User: A phenylalanine sits on a strand of my target, among hydrophobic and acidic neighbours. The protein is a Uma2 family endonuclease from unclassified Quinella, possibly just one domain, and the binder is a nanobody.

Target: MATEIFRESYDDYEIIGGEKFMAPSADLWHNTVVINLISTIGVYAKERQLGFVFSDSLDVHFPDGNLFKPDFAFISAANSKIVIDNKHSTIHGVPDMVAEIFSRSTMKRDISVKKDIYERNGVKEYWMIDPWRESISVYLLRDGKFELDEIYFNYTDAELNDLTDAERAAVKFEVPVNVLDGFTVKIKNIFGWWLE

Starting nanobody: QVQLVESGGGLVQAGGSLTLSCVASGRTYRRYALGWFRQAPGKEREFVAAIPWTVENTNYADSVKGRFTISRDDAKNTVYLQMNSLKPEETAVYYCAATIPYTNIRGLDKYGYWGQGTQVTVSS

Backbone model:
Amino acid sequence: MATEIFRESYDDYEIIGGEKFMAPSADLWHNTVVINLISTIGVYAKERQLGFVFSDSLDVHFPDGNLFKPDFAFISAANSKIVIDNKHSTIHGVPDMVAEIFSRSTMKRDISVKKDIYERNGVKEYWMIDPWRESISVYLLRDGKFELDEIYFNYTDAELNDLTDAERAAVKFEVPVNVLDGFTVKIKNIFGWWLE
Amino acid sequence: QVQLVESGGGLVQAGGSLTLSCVASGRTYRRYALGWFRQAPGKEREFVAAIPWTVENTNYADSVKGRFTISRDDAKNTVYLQMNSLKPEETAVYYCAATIPYTNIRGLDKYGYWGQGTQVTVSS
């Protein structure tokens, strides 16, 4: 055989509303953003024994029967029972925070359905990350409903220079991680590319 | 500086449909939320719909939910408002507006750039 090609078409699935959905493999940029979330939020949480972080290879079984593989999940120390029970198992329960990094192949319907399911199951903080536009939309659960807290953009220097003084003053460069009280991450570290 | 030019207004019968367009010009790396507001005769300008420069954060006034759809084509710097099942009380001048995206994209006072408006008239 001229090459060995590993094809994974149906091994990675999620169960959304009782139906299986297959996702294509992530590209380099998607993987980079996942690593940046782990290396910022995950390292902070681990060093301070505040909780656990996991990447997209882990099944999360929600109480309502949905099965997700979130790109990023944080489970607080106070919620550690869903992790500690058996480290050779998967998660059966609700993470405190989830982030989803949407590829260009992600359908709008799937985005809204996932948000509704995370909300219904009680995820406290949800980050919708658009790696193409380099934006983070932060939703916080308040009285059983996700409320949009803020949208953060990774502006380039050229874009910042084109803003008015008032617009520039309104730009936020650090994203609060609300489940980790007092902790923020720089948006340019989340969207950091190369070792430059 | 962002300039906004609306088009697609006109006369339509109640129950009919109309598509409004708004072409935004200016530097393309300005990541504005784009929105539609309307002002009926003798009334204050009110929010209709907005779409931030993100994948899935569209926002609609309750009165138009399910009937109106906002979309954007970033390659053309154009935002569209598809209006279906139009009612006579939706007769108004429709304005395109732009702001830096944040949680209060429904707020009239947050929008710094406005088009000149396009008239929509819905006959009984």

How do they meet?

Reply: Every structure and outcome here is a computed prediction, untested by experiment. With each chain numbered sequentially, rather than by an antibody scheme, your phenylalanine is F153. Binder R31 in CDR1, W53 and T54 in CDR2, and P101 in CDR3 all touch it. Binder R31 also pairs with target E159, while binder Y32 hydrogen-bonds to target E167. An edit enters the parent sequence only if its mutant is predicted to do better.

User: Does E56Y lose or gain affinity relative to the starting sequence?

Reply: Neither, by prediction, so the parent sequence stays. In CDR2, the glutamate lies against target I111 and M128. Tyrosine keeps both and reaches target F102, while the backbone of binder W53 gains a hydrogen bond to target R133. The added contacts bring no clear benefit.

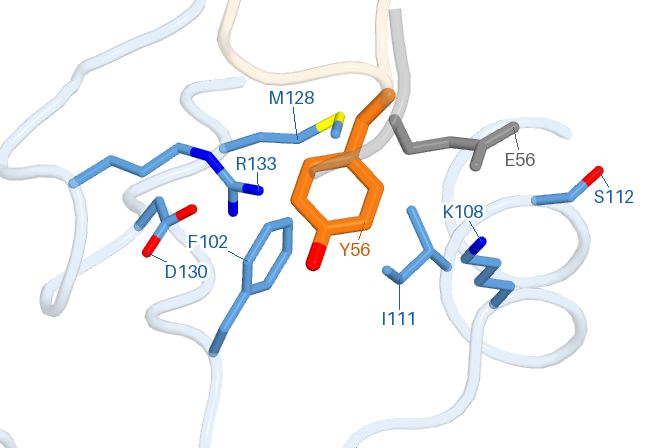
E56Y near target F102, I111 and M128, with the old side chain gray, the new one orange and target residues blue. These views use one predicted model apiece and draw its polar contacts as dashes; only those that persist from model to model count as bonds in the text.

User: Does Y29R/R31T disrupt association with the target?

Reply: Yes, predicted association is severely disrupted. Of these CDR1 residues, Y29 has no steady contact, but R31 rests on target F153 and Y155, hydrogen-bonds to the target backbone at R133 and N154, and forms a salt bridge with E159. The mutant cannot be placed reliably. Losing that arginine is the likelier cause, though the edits are not separated.

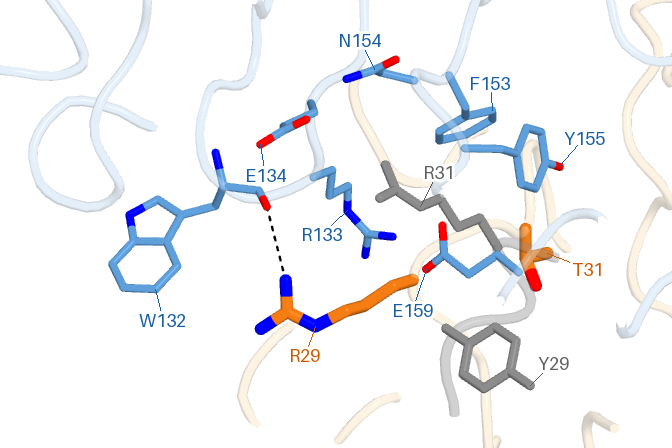
Y29R/R31T with target R133, F153, Y155 and E159.

User: Does Y29W/R31S reduce binding?

Reply: Yes, it reduces predicted binding. Binder position 29 still has no steady partner. Serine at 31 touches target F153 and Y155 but lacks arginine's hydrogen bonds and salt bridge, and binder Y32 lets go of target E167. Binder R30 takes over bonds to target E159 and the R133 backbone, apparently without making up the loss.

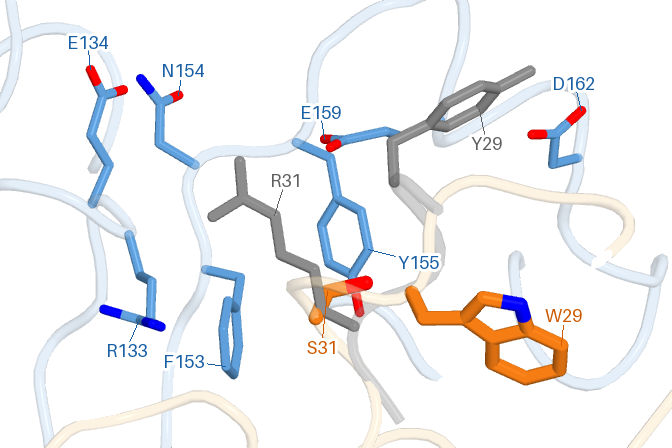
Y29W/R31S beside target R133, F153, Y155 and E159.

User: Is affinity lost or gained with T54S?

Reply: Predicted affinity is gained, and T54S enters the parent sequence. This CDR2 threonine touches target I151 and F153, while serine, a methyl group smaller, keeps only F153. Binder V55 now reaches target I151 and binder N57 reaches target L148, although other CDR2 contacts with target R133, M128 and S137 are lost. The smaller residue may let the loop settle better against the strands.

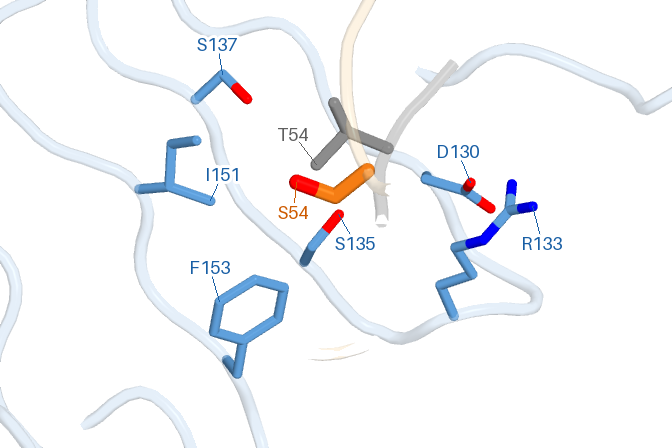
T54S with target S137, I151 and F153.

User: Does P52Y disrupt the association?

Reply: Yes, the modelled association weakens. Proline in CDR2 sits against target I151. Tyrosine keeps that contact and adds target L148, and binder Y32 gains target L163, so the contacts don't explain the decline. Proline's rigid ring may help shape the loop.

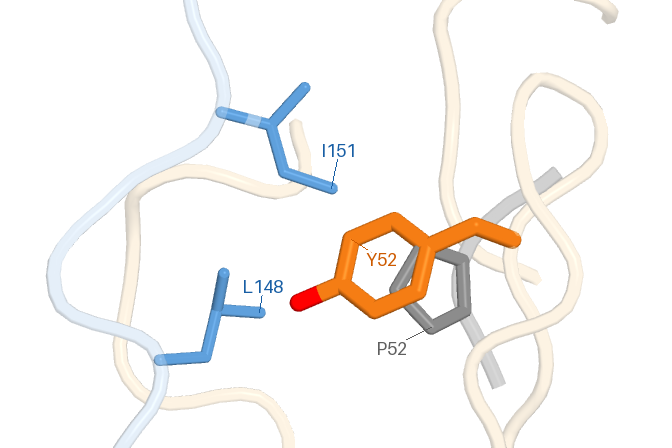
P52Y beside target L148 and I151.

User: Does Y32V reduce binding?

Reply: Yes, predicted binding falls sharply. The CDR1 tyrosine lies against target E167 and hydrogen-bonds to it, whereas the valine mutant has no dependable placement. Valine is short and has no hydroxyl, so it probably cannot engage that helix glutamate.

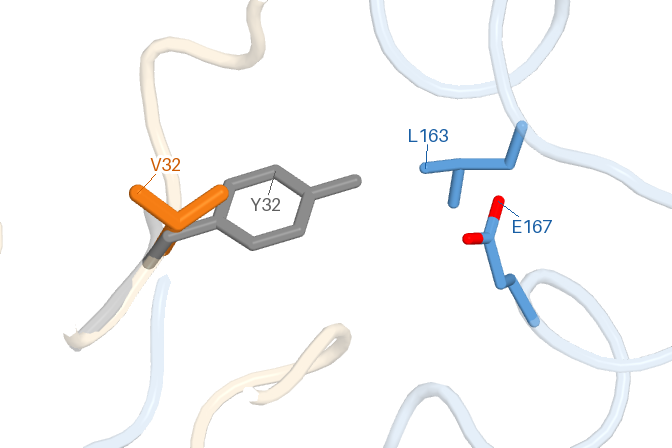
Y32V with target L163 and E167.

User: Does R31Q/Y102G lose or gain affinity against the parent sequence?

Reply: It loses a great deal of predicted affinity. Glutamine removes the charge that binder R31 offers target E159, and glycine removes the CDR3 ring that covers target L148 and I151. No trustworthy bound arrangement emerges, and either edit or both could be responsible.

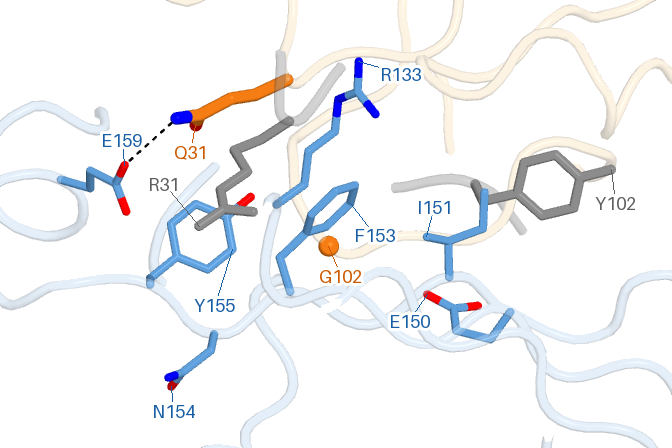
R31Q/Y102G with target I151, F153, Y155 and E159.

User: Is association disrupted by R27L/V55I?

Reply: Yes, it is expected to weaken. In CDR1, R27 touches target D162, while leucine finds no lasting partner. In CDR2, V55 meets target M128, S137 and I151, but isoleucine meets F102, I111 and D130 instead, and binder S54 leaves target F153. Removing a positive charge near an acid may hurt, as may the extra bulk in CDR2, but their effects cannot be told apart.

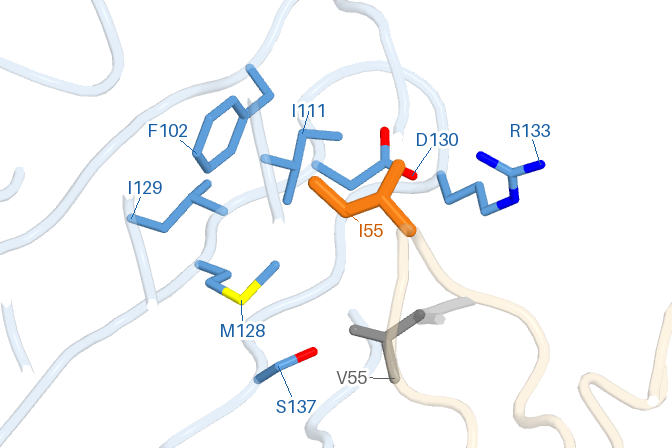
V55I among target F102, I111, M128, D130 and S137.

User: Does R31N/N57M reduce binding?

Reply: Yes, computed binding drops greatly. Asparagine at binder 31 cannot form the salt bridge to target E159, and methionine in CDR2 removes the amide of N57, which hydrogen-bonds to target Y139. Both losses are plausible causes, but the mutant's position on the target is too uncertain to read new contacts.

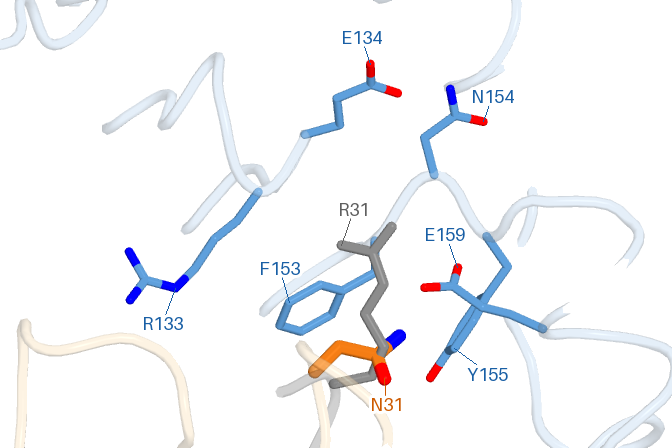
R31N near target R133, F153, Y155 and E159.

User: Which way does affinity move with Y102W?

Reply: Predicted affinity stays about level, so the edit is not kept. The binder's tyrosine contacts target L148 and I151. Tryptophan contacts L148 and E150, hydrogen-bonding to the backbone of the first and, through its own backbone, to the second. Either large aromatic ring seems to suit this strand.

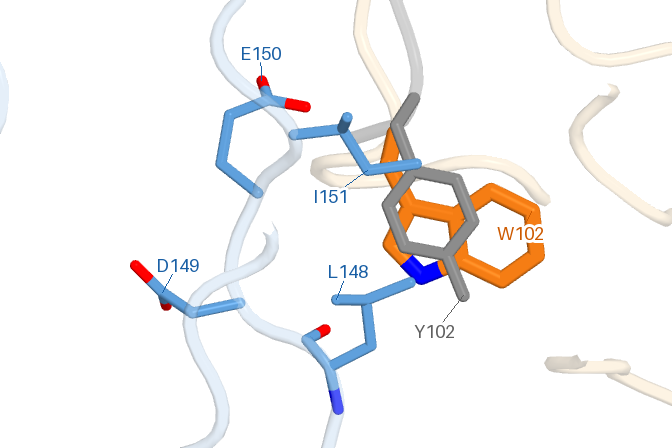
Y102W alongside target L148, D149, E150 and I151.

User: Does N57T/T103S disrupt association?

Reply: No, predicted association is promoted, and both edits join T54S in the parent sequence. Threonine at binder 57 keeps asparagine's hydrogen bond to target Y139 and its contacts with Y139 and L148. In CDR3, serine keeps the hydrogen bond T103 makes to target E150 and adds one through its own backbone. Binder E56 also gains a salt bridge to target K108, and binder P101 settles against target E150 and A170. Small hydroxyl side chains may fit these loops better, though neither edit can be credited alone.

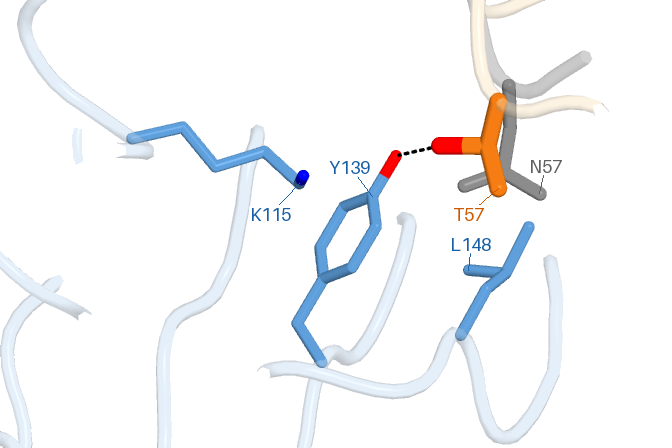
N57T with target K115, Y139 and L148.

User: Does P101N reduce binding?

Reply: Yes, modelled binding is reduced. The CDR3 proline rests against target E150 and A170, while asparagine only grazes E150. Binder Y102 also loses target L148, and binder S103 loses a hydrogen bond to target E150. Proline probably holds its neighbours in position as well as making contact itself.

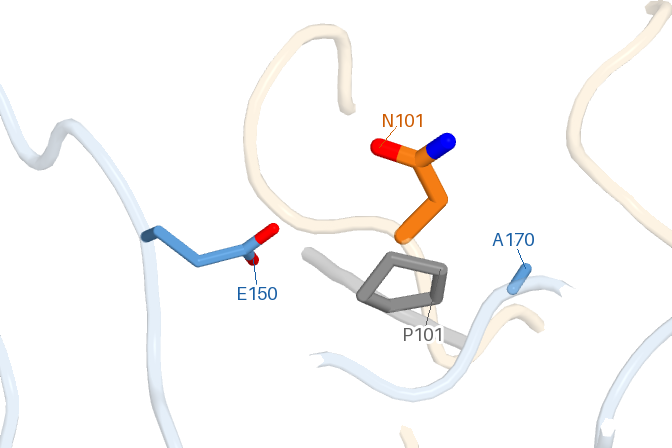
P101N near target E150 and A170.

User: Does R31K lose or gain affinity?

Reply: Neither gain nor loss is predicted, and the parent sequence keeps arginine. Lysine gives up the hydrogen bond to the backbone of target R133, but retains contact with F153 and Y155 and the salt bridge to E159. This suggests that a long, positive side chain matters more here than that hydrogen bond.

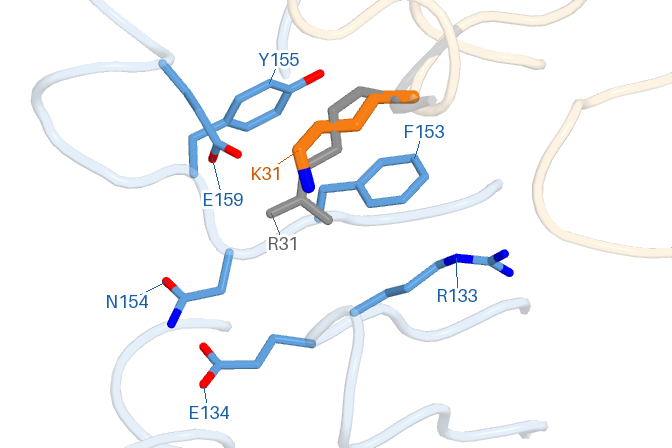
R31K beside target R133, F153, Y155 and E159.

User: Does Y102I disrupt association?

Reply: Yes, predicted association suffers badly. The binder's tyrosine spans target L148, E150 and I151. Isoleucine instead touches I151 and F153, with a backbone-to-backbone hydrogen bond to I151, and binder residues 101 to 103 all lose their hold on target E150. A broad ring may be needed to align CDR3 with the strand.

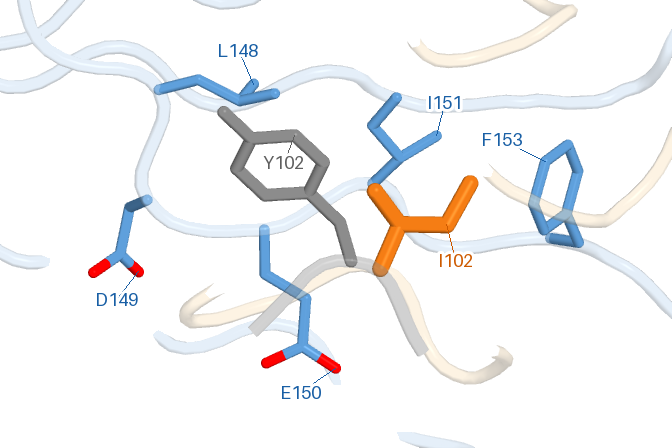
Y102I with target L148, E150, I151 and F153.

User: Does R30S reduce binding?

Reply: Yes, it greatly reduces predicted binding. This CDR1 arginine sits close to target R133, a like charge, so its own contacts don't explain its value. Serine only brushes target F153, and the nanobody shifts: binder S54, E56 and T57 lose their respective links to target F153, K108 and the Y139 hydroxyl. New contacts from binder R31 and W53 apparently fail to compensate.

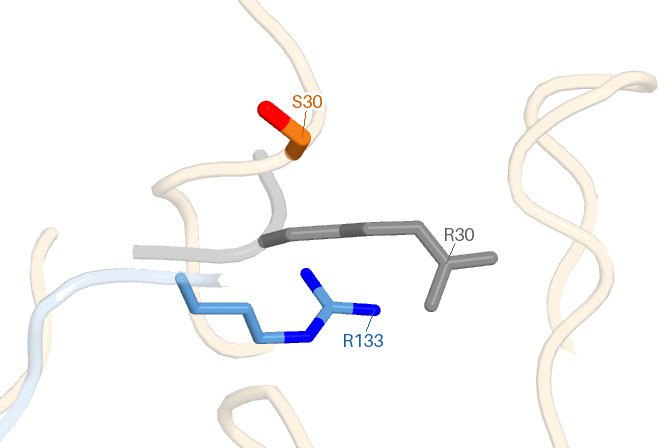
R30S next to target R133.

User: Is affinity lost or gained with Y32W?

Reply: Much of the predicted affinity is lost. Tryptophan scarcely reaches target E167, to which tyrosine hydrogen-bonds. The nanobody moves, with binder R27 switching its salt bridge from target D162 to E167 and binder T28 leaving target E159. Since valine also fares badly, this position probably depends on tyrosine's particular shape and hydroxyl.

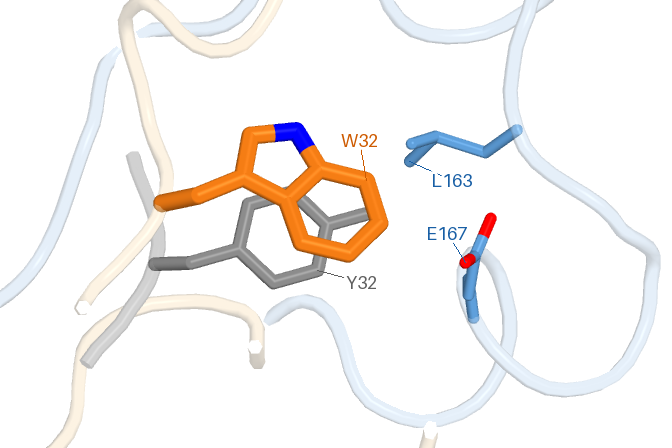
Y32W beside target L163 and E167.

User: Which design comes out best overall?

Reply: The one carrying T54S/N57T/T103S, which has a confidently modelled interface and is predicted to bind far better than the start.

Its sequence: QVQLVESGGGLVQAGGSLTLSCVASGRTYRRYALGWFRQAPGKEREFVAAIPWSVETTNYADSVKGRFTISRDDAKNTVYLQMNSLKPEETAVYYCAATIPYSNIRGLDKYGYWGQGTQVTVSS

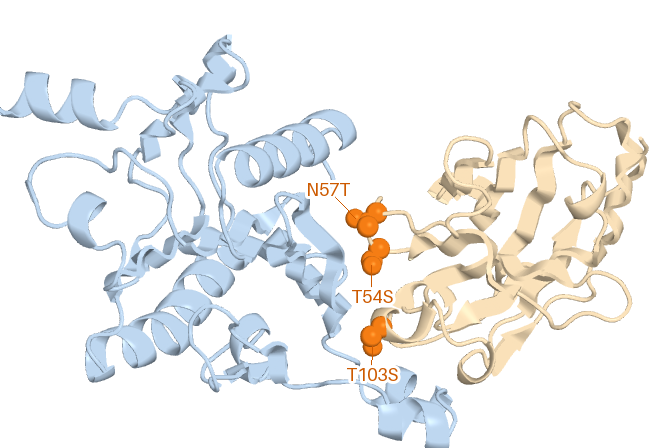
The whole complex, with the target pale blue, the binder pale orange and the side chains of T54S/N57T/T103S as orange spheres.

User: What does this target want from a binder?

Reply: In CDR1, the predictions favor a long, positive side chain at 31, arginine or lysine, lying across target F153 and Y155 and pairing with E159. Mutants with a neutral residue there all do worse, though each carries a second edit. They also favor tyrosine at binder 32 for target E167, and arginine at binder 30 despite the like charge nearby.

In CDR2, they favor proline at 52 against target I151, serine at 54 against target F153, and a small polar residue at 57 that hydrogen-bonds to target Y139. In CDR3, they favor proline at 101, tyrosine or tryptophan at 102 over target L148, and a small hydroxyl residue at 103 bonding to target E150.

They argue against replacing either proline, removing positive charge from CDR1, exchanging binder Y32 for valine or tryptophan, or losing the ring at binder 102. Extra bulk at binder 52, 56 or 102 adds contacts without improving predicted binding, and the gains come instead from small, conservative edits.